# An antibody Fv against the helical face of a DUF721 protein

The binder covered a largely helical surface of a DUF721 domain-containing protein from a Flavobacteriales bacterium. Two stretches of the target chain met there, presenting aliphatic side chains and an exposed phenylalanine among polar and charged residues. All structures and binding effects described here were computed, and none was measured.

Target sequence: MGDALKELMETYQLGVKMNEVRLYEAWDKVLGPTIANHTVSKQLIDGRLIIRLDSAALRNELAFAKSKLIKSLNDELGIVLVKEIMFA

Starting Fv: VH: QVQLQQSGPRLVRPSQTLSLTCAISGDSISSSRSFSSWIRQSPSRGLEWLGRTSFSSRWVNEYAVSVKSRITVNPDTSRNQFTLQLNSVTPEDTALYYCARASRDEDGTPFAYWGQGTLVTVSS VL: QSALTQPASVSGSPGQSITISCTGTSSDGSNFFFVTWYQQHPDKAPKVLLYYDDERYSGVSSRFSGSKSGNTASLTISGLQAEDQADYHCSSFLVKEGYVFGGGTKLTVL

This is the structural model for those sequences.
């Protein structure tokens, strides 16, 4: 009973981490090397992709493109994982 | 329909300030998610972005490195227009000058609407 | 020198497909992103065709399509028509420089 529940939780956590890795790779692929090189951190929390950039100019440009980015990332992943993007 | 109408002199002497105006109809210059830009075109340099102004909670200006020391772009909300001032011009500033605005309906598509163009000659 | 390189000219016959390239020329090709394509007929302002690499602007024919791979963006025009004879420009945003345009490509329809 406890062993089966533990295995289920471990499988779930591995799936969550794998989806995060795939998302962070999708960010680099979809946005390309320029944006990847200026991205300081990426974090997914409950469908919110929190992005820190080292350029205010780049952040301003990407803020106008949120809908395109969400669609492109989810299309690359083949699942709806990103629901919103926040630039910190 | 958003339309941009340009005005300003076509001949400017070297060392003077080039001043152009772009009047907007069909939209407000202070609409969020929209950039108002100046772009020029010459045979030798092609299309060249000069700078822009935009409004969110405040006015923000951004300028191309090549002209940053000489350029000002000013919004005028009362007349629904924006201006270009380029100081200390030389003959290399001779070009066809355009104003342009981003589209609000296409996620801020840059340079979606263009003015008719003003050919400015810098010569003695 | 433009940071974006386009061929000076391309040509094609009616009904054919042609492709115009736009390639980053910085020492690190990672300096630009989100390519926009423009069509410019003589004595007229440019018109947007595609933005965000491959999105068609409102009212633009599906004969125009875009792609981007690595350091090169491409504009493809299928079913070439006489009215497609024009200059074509690409632009991108560079973090350090702002917007830059390619040198332009003259398309001739034979």
């Amino acid at each position: 009973m406890g062993d089966a529940l533990k295995e289920l939780m471990e499988t779930y956590q591995l799936g969550v981490k794998m989806n995060e890795v795939r998302l962070y790779e999708a960010w680099d692929k979809v946005l390309g090397p320029t944006i990847a090189n200026h991205t300081v951190s990426k974090q997914l929390i409950d469908g919110r992709l929190i992005i820190r950039l080292d350029s205010a100019a780049l952040r301003n440009e990407l803020a106008f493109a949120k809908s395109k980015l969400i669609k492109s990332l989810n299309d690359e992943l083949g699942i709806v994982l990103v629901k919103e993007i926040m630039f910190a | 329909q958003v339309q941009l109408q340009q005005s300003g002199p076509r001949l400017v002497r070297p060392s003077q300030t080039l001043s152009l105006t772009c009047a907007i109809s069909g939209d407000s210059i202070s609409s969020s998610r929209s950039f108002s830009s100046w772009i020029r075109q010459s045979p030798s340099r092609g299309l060249e972005w000069l700078g822009r102004t935009s409004f969110s909670s405040r006015w923000v200006n951004e300028y191309a490195v090549s002209v940053k020391s000489r350029i000002t772009v000013n919004p005028d909300t009362s007349r629904n227009q924006f201006t270009l001032q380029l100081n200390s011009v030389t003959p290399e500033d001779t070009a066809l000058y355009y104003c342009a605005r981003a589209s609000r309906d296409e996620d801020g598509t840059p340079f979606a609407y263009w003015g008719q163009g003003t050919l400015v000659t810098v010569s003695s | 020198q433009s940071a974006l390189t386009q061929p000076a000219s391309v040509s094609g016959s009616p009904g054919q497909s042609i492709t115009i390239s736009c390639t980053g020329t910085s020492s690190d090709g990672s300096n630009f992103f989100f390519v926009t394509w423009y069509q410019q007929h003589p004595d007229k302002a440019p018109k947007v065709l595609l933005y965000y690499d491959d999105e068609r602007y409102s009212g633009v024919s599906s004969r125009f399509s875009g792609s981007k791979s690595g350091n090169t963006a491409s504009l493809t025009i299928s079913g070439l028509q006489a009215e497609d004879q024009a200059d074509y420009h690409c632009s991108s945003f560079l973090v350090k420089e702002g917007y830059v345009f390619g040198g332009g490509t003259k398309l001739t329809v034979l």

Binder residues carry the prefix H: or L: for the heavy or light chain, and target residues have no prefix. Numbering is sequential along each chain and follows no antibody scheme.

In the starting model, CDR-H1 lay against F64, and H:R52 and L:Y99 engaged E61. CDR-L1 and CDR-L3 covered the area around T34, I35 and L58, while CDR-L2 faced A65 and K68. Each step mutated the running best, initially this Fv, and was compared with it. Mutations were carried forward only where stated.

## The surroundings of F64

Step 1, H:R33→F/H:D107→H, left predicted binding essentially unchanged. In CDR-H1, phenylalanine kept the arginine's contact with F64 and also reached A63. In CDR-H3, histidine gave up the aspartate's glancing contacts with F64 and S67. H:A102 settled against F64, but the added nonpolar contact brought no net benefit.

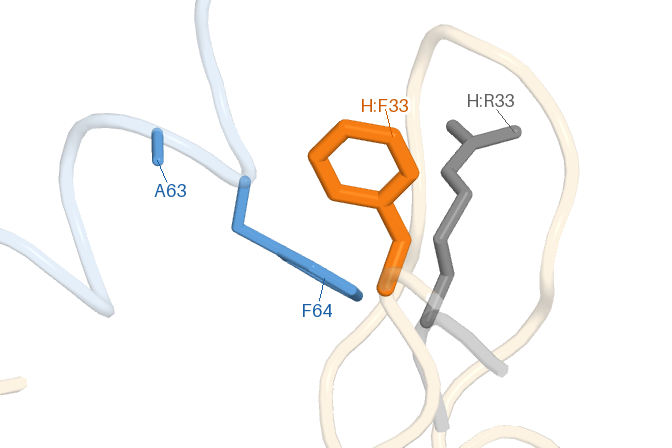
H:R33→F beside A63 and F64, with the old side chain in gray, the new one in orange and target residues in blue. In every panel, a dashed line is a polar contact in that particular model; a bond that most other predictions lack is treated as absent in the text.

The calculation was similarly indifferent to step 2, H:R33→S/H:D107→K. Serine still met F64, the lysine found no lasting partner, and H:A102 and L:N31 gained packing against F64 and T34, respectively. The long, charged side chain of H:R33 appeared dispensable.

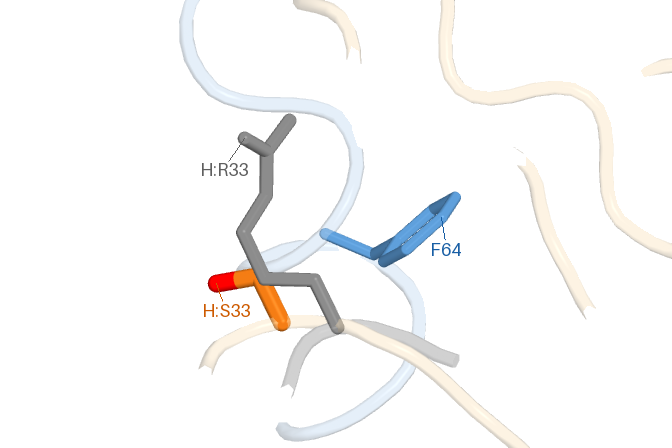
H:R33→S beside F64.

Step 3 combined H:F35→Y/L:D28→F/L:F34→Y and was computed to be neutral. H:Y35 retained F64 and added packing against N60 and a hydrogen bond to its backbone. In CDR-L1, L:Y34 extended from A65 to K68, while neither L:D28 nor its replacement engaged the target. The cost of removing water from the new hydroxyl groups may have offset the added contacts.

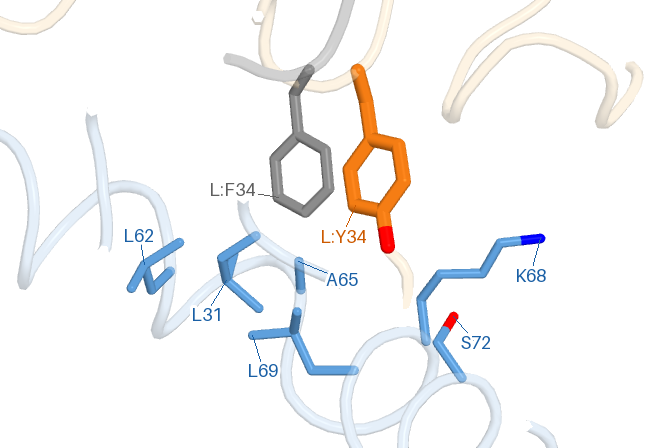
L:F34→Y among L31, L62, A65, K68 and L69.

## CDR-L3 and the patch at T34, H38 and L58

In step 4, H:R33→V/L:V95→R was strongly disfavored by the calculation. The complex could not be modelled reliably, so no new contacts could be assigned. L:V95 had nestled among T34, H38 and L58, where a long, charged arginine would plausibly fit poorly. Earlier tolerance of H:R33 replacements made the light-chain mutation the likelier cause.

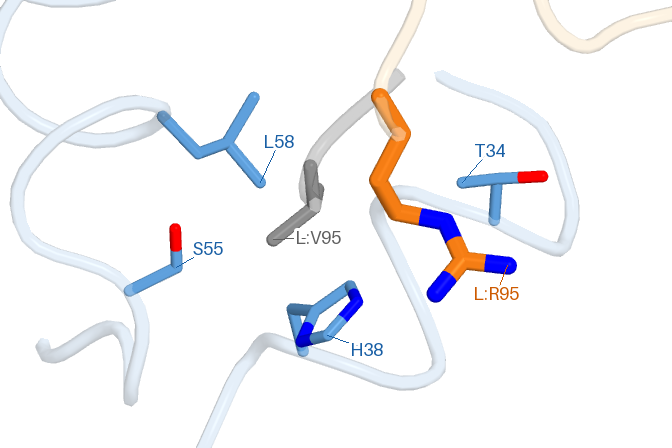
L:V95→R with T34, H38, S55 and L58.

With H:R33→S/L:V95→I in step 5, predicted binding was about the same. Isoleucine preserved the valine's contacts with T34, H38 and L58, while serine only brushed F64. The patch seemed to accept a slightly larger branched hydrocarbon without rewarding it.

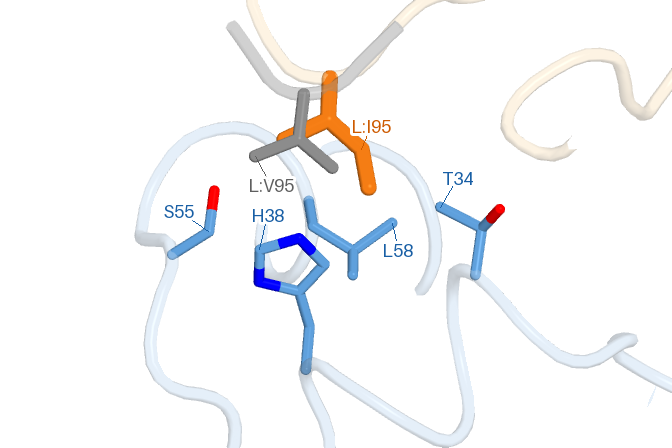
L:V95→I with T34, H38, S55 and L58.

## Polar residues at K68, H38 and N60

Step 6, L:Y52→H/L:K96→E, was favored by the calculation and became the running best. In CDR-L2, histidine stayed against A65 and K68, with a backbone hydrogen bond to K68 replacing the tyrosine's bond to the F64 backbone. In CDR-L3, glutamate formed a hydrogen bond to H38, where lysine had had no partner. H:A102 also took over from H:R33 against F64. Either the more compact ring or the pairing of a carboxylate with histidine could have supplied the gain.

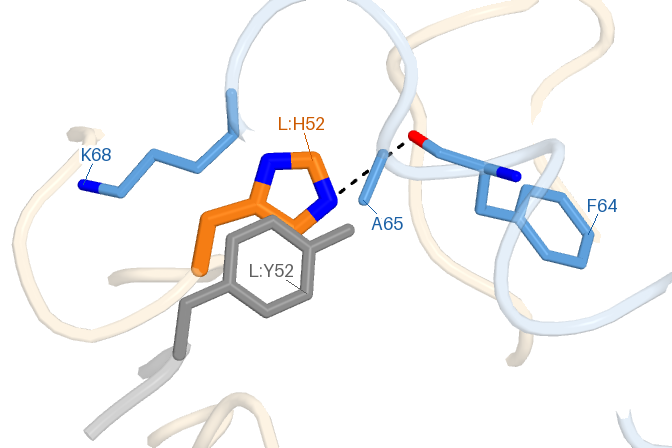
L:Y52→H beside F64, A65 and K68.

In step 7, H:S54→Y/H:D105→T improved predicted binding, and both mutations were carried forward. The CDR-H2 serine had not engaged the target, whereas tyrosine lay against N60 and hydrogen-bonded to it. The greater reach of the hydroxyl-bearing ring offered a likely explanation, although removing the charge of H:D105 may have helped even without a direct contact. The bond from L:E96 to H38 was absent in this model.

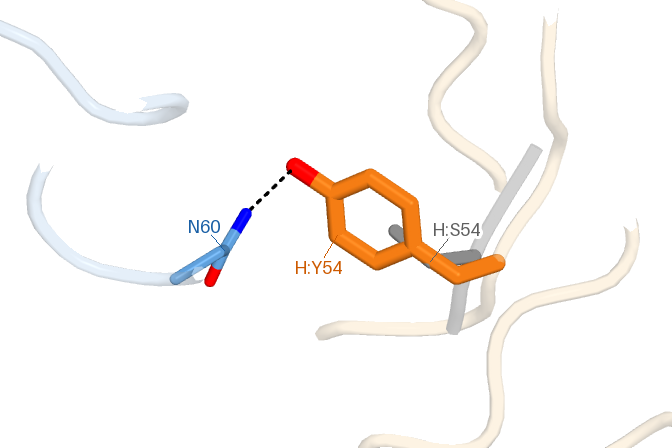
H:S54→Y beside N60.

## The helical surface from A57 to L69

Step 8, H:E106→Y/L:V95→G, greatly reduced predicted binding. The CDR-H3 tyrosine only skimmed the target around A63 and F64, much as glutamate had. Glycine lost the valine's packing with T34, H38 and L58, and heavy-chain packing at N60 and F64 also thinned. Salt bridges gained at E61 and K68 did not compensate, consistent with a need to keep the valine's site filled.

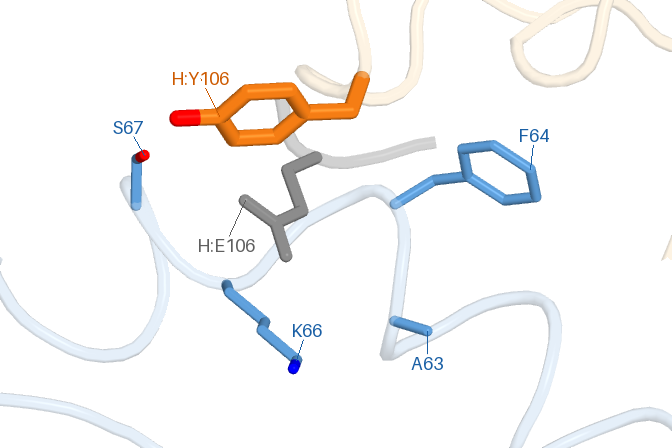
H:E106→Y near A63, F64, K66 and S67.

H:F35→Y/L:E55→Y/L:F93→L, in step 9, was computed to be highly unfavorable. H:Y35 kept the contacts with N60 and F64, and L:Y55 remained as marginal to K68 as the glutamate had become. In CDR-L3, however, leucine retained E61 but lost the phenylalanine's coverage of A57 and L58. Loss of that broad aromatic surface was a plausible cause, though a negative charge near K68 also disappeared and contacts shifted elsewhere.

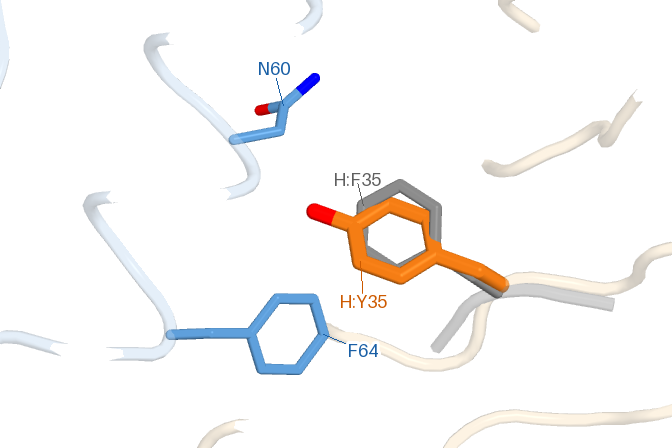
H:F35→Y beside N60 and F64.

Step 10 introduced L:S30→G/L:H52→Y, which the calculation disfavored. Glycine, like serine, made only faint contact near T34. The restored tyrosine met A65 and K68 but lacked the hydrogen bond to the F64 backbone that histidine made in the running best. CDR-H3 also lost contacts with F64 and S67. This suggested a preference for histidine, although glycine could have loosened CDR-L1.

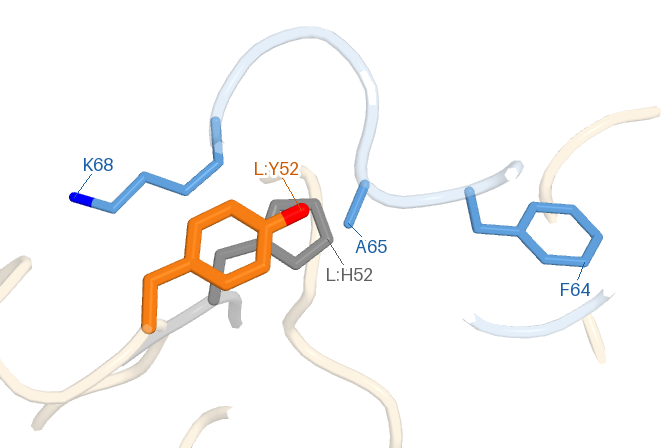
L:H52→Y beside F64, A65 and K68.

After H:A102→V/L:F34→P in step 11, predicted binding was reduced. Valine maintained the alanine's contact with F64. Proline, in contrast, only grazed A65 and K68, where phenylalanine had covered both residues and L69. L:V95 also shifted from H38 and L58 toward I35. The lost ring and proline's restriction of the backbone probably contributed.

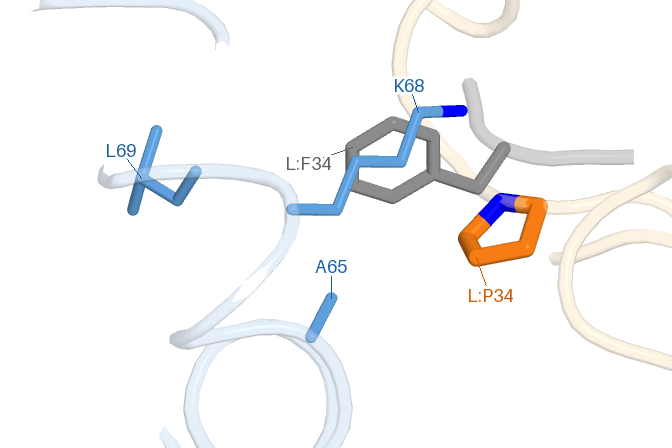
L:F34→P beside A65, K68 and L69.

Step 12, H:E106→Q/H:G108→D/L:Y99→L, was strongly disfavored. Glutamine stayed peripheral, and aspartate pressed against F64 where glycine had hardly reached it. Leucine remained beside E61 but could not donate the tyrosine's hydrogen bond, and L:V95 lost L58. Depriving E61 of a donor and placing a carboxylate against an aromatic ring could each have been costly.

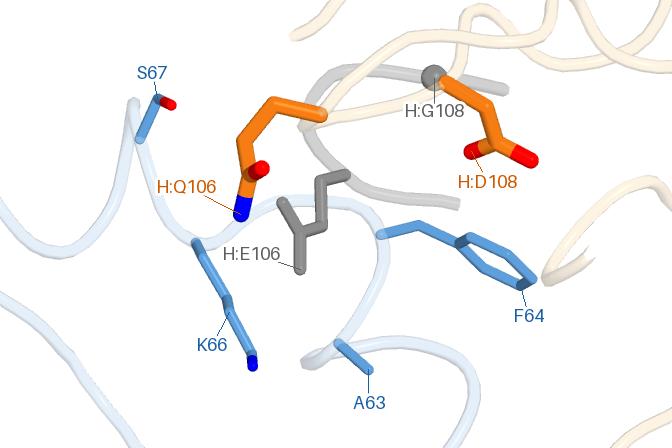
H:E106→Q/H:G108→D near A63, F64, K66 and S67.

For L:S30→M/L:H52→E in step 13, predicted binding was sharply reduced. Neither new residue held a contact with the target. The serine had offered little direct contact, but replacing histidine removed packing against A65 and K68 and the bond to the F64 backbone. Glutamate formed no salt bridge with K68, suggesting that a ring suited this site better than a complementary charge.

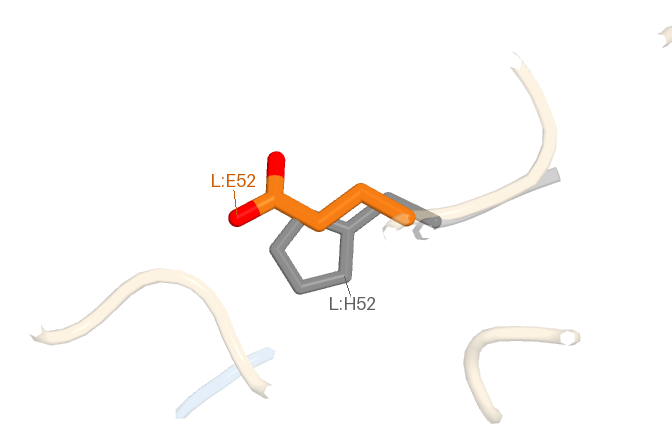
L:H52→E, with the old binder laid onto the new pose and no target residue close enough to be drawn.

## CDR-L1 and the segment from V30 to I35

Step 14, L:G29→A/L:F33→Q/L:V35→L, was computed to be favorable and became the running best. Glutamine kept the phenylalanine's contact with L31, gave up I35 and L62, and hydrogen-bonded to the V30 backbone. L:A29 came lightly against V30, L31 and G32, while L:L35, like the valine before it, stayed off the target. The unmutated L:D28 now lay against P33 and hydrogen-bonded to T34, including its backbone. Together, the mutations appeared to reseat CDR-L1 so that its polar groups met the exposed main chain around the G32 turn.

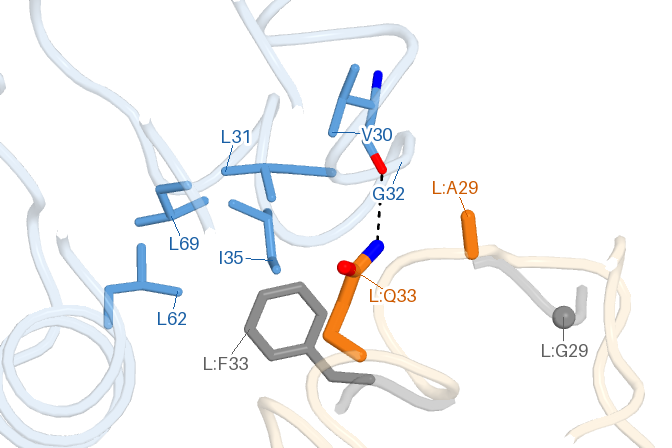
L:F33→Q/L:G29→A with V30, L31, G32, I35 and L62.

In step 15, H:T109→D/L:S30→A was disfavored by the calculation. In the running best, L:S30 had come to rest against T34 and I35, hydrogen-bonding to the backbone of L31, G32, T34 and I35. Alanine kept none of this, and neighboring L:D28 and L:Q33 also lost contacts. The heavy-chain mutation removed only a slight touch on F64, so the missing serine hydroxyl was the more likely cause.

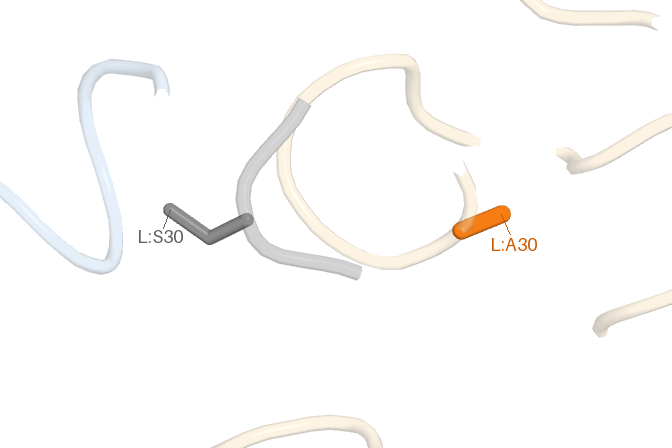
L:S30→A, with the old binder superimposed on the new pose and no target residue near enough to be shown.

L:D28→L/L:V95→Q, in step 16, greatly reduced predicted binding. Leucine lost the aspartate's hold on P33 and T34, and part of the L:S30 network went with it. Glutamine reached H38 and hydrogen-bonded to S55, but left the valine's contacts with T34, I35 and L58. Both exchanges probably mismatched their sites, putting a hydrocarbon where hydrogen bonds had formed and an amide where nonpolar packing had been. L:D28 had been replaceable in step 3, before it engaged the target.

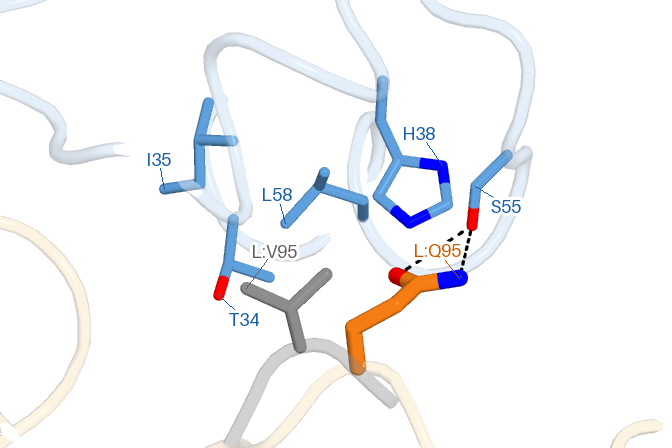
L:V95→Q with T34, I35, H38, S55 and L58.

## CDR-H3 and CDR-L2 at F64

Step 17, H:G108→D/L:H52→Y, was computed to be strongly unfavorable. Aspartate again lay against F64, which glycine had only brushed. Tyrosine reproduced the histidine's contacts, including the bond to the F64 backbone, while L:F34 lost K68. These small changes did not explain so large an effect. A penalty for charge beside F64 would agree with step 12, and a preference for histidine with step 10, but neither mutation was tested alone.

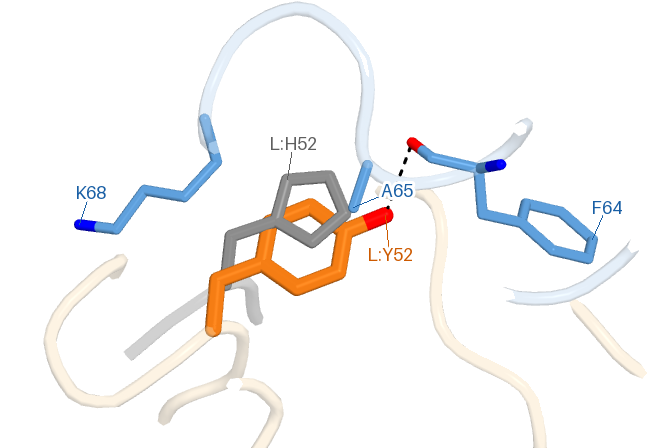
L:H52→Y with F64, A65 and K68.

## The interface as a whole

The best design overall came from step 14. It carried H:S54→Y/H:D105→T and L:G29→A/L:F33→Q/L:V35→L/L:Y52→H/L:K96→E. Its predicted binding was greatly improved over the start, with moderate confidence in the modelled interface.

Final Fv: VH: QVQLQQSGPRLVRPSQTLSLTCAISGDSISSSRSFSSWIRQSPSRGLEWLGRTYFSSRWVNEYAVSVKSRITVNPDTSRNQFTLQLNSVTPEDTALYYCARASRTEDGTPFAYWGQGTLVTVSS VL: QSALTQPASVSGSPGQSITISCTGTSSDASNFQFLTWYQQHPDKAPKVLLYHDDERYSGVSSRFSGSKSGNTASLTISGLQAEDQADYHCSSFLVEEGYVFGGGTKLTVL

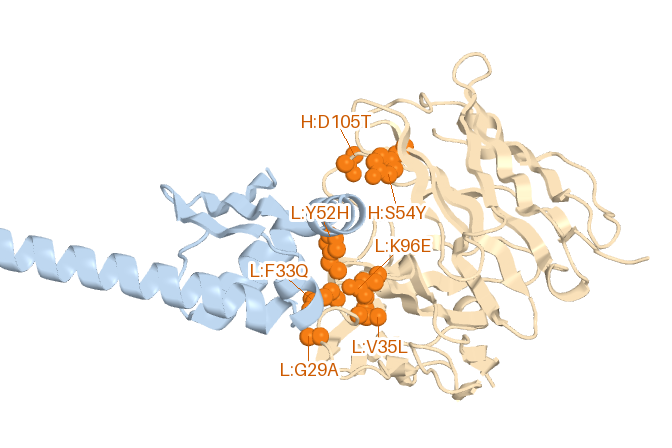
The final complex, with the target in pale blue, the binder in pale orange and side chains that differ from the start as orange spheres.

The predictions favored a nonpolar center bordered by well-placed polar groups, although the preference at each position was inferred from combined mutations. The center called for a branched aliphatic residue such as L:V95 against T34, I35 and L58. It also called for aromatic rings: L:F93 over A57 and L58, L:F34 over L62, A65, K68 and L69, and H:F35 against F64, alongside the small H:A102.

At the border, the calculation favored rings able to hydrogen-bond, with H:Y54 at N60, L:Y99 at E61 and L:H52 at the F64 backbone. Polar L:D28, L:S30 and L:Q33 suited the main chain from V30 to I35. In the final model, acidic L:D53 and L:D54 paired with K68, and L:E96 with H38.

The changes to avoid, according to the predictions, were glycine or a long polar side chain in place of L:V95, loss of the rings at L:F34, L:H52, L:F93 or L:Y99, a carboxylate in place of H:G108, and nonpolar replacements for L:D28 or L:S30 once they had engaged the target backbone.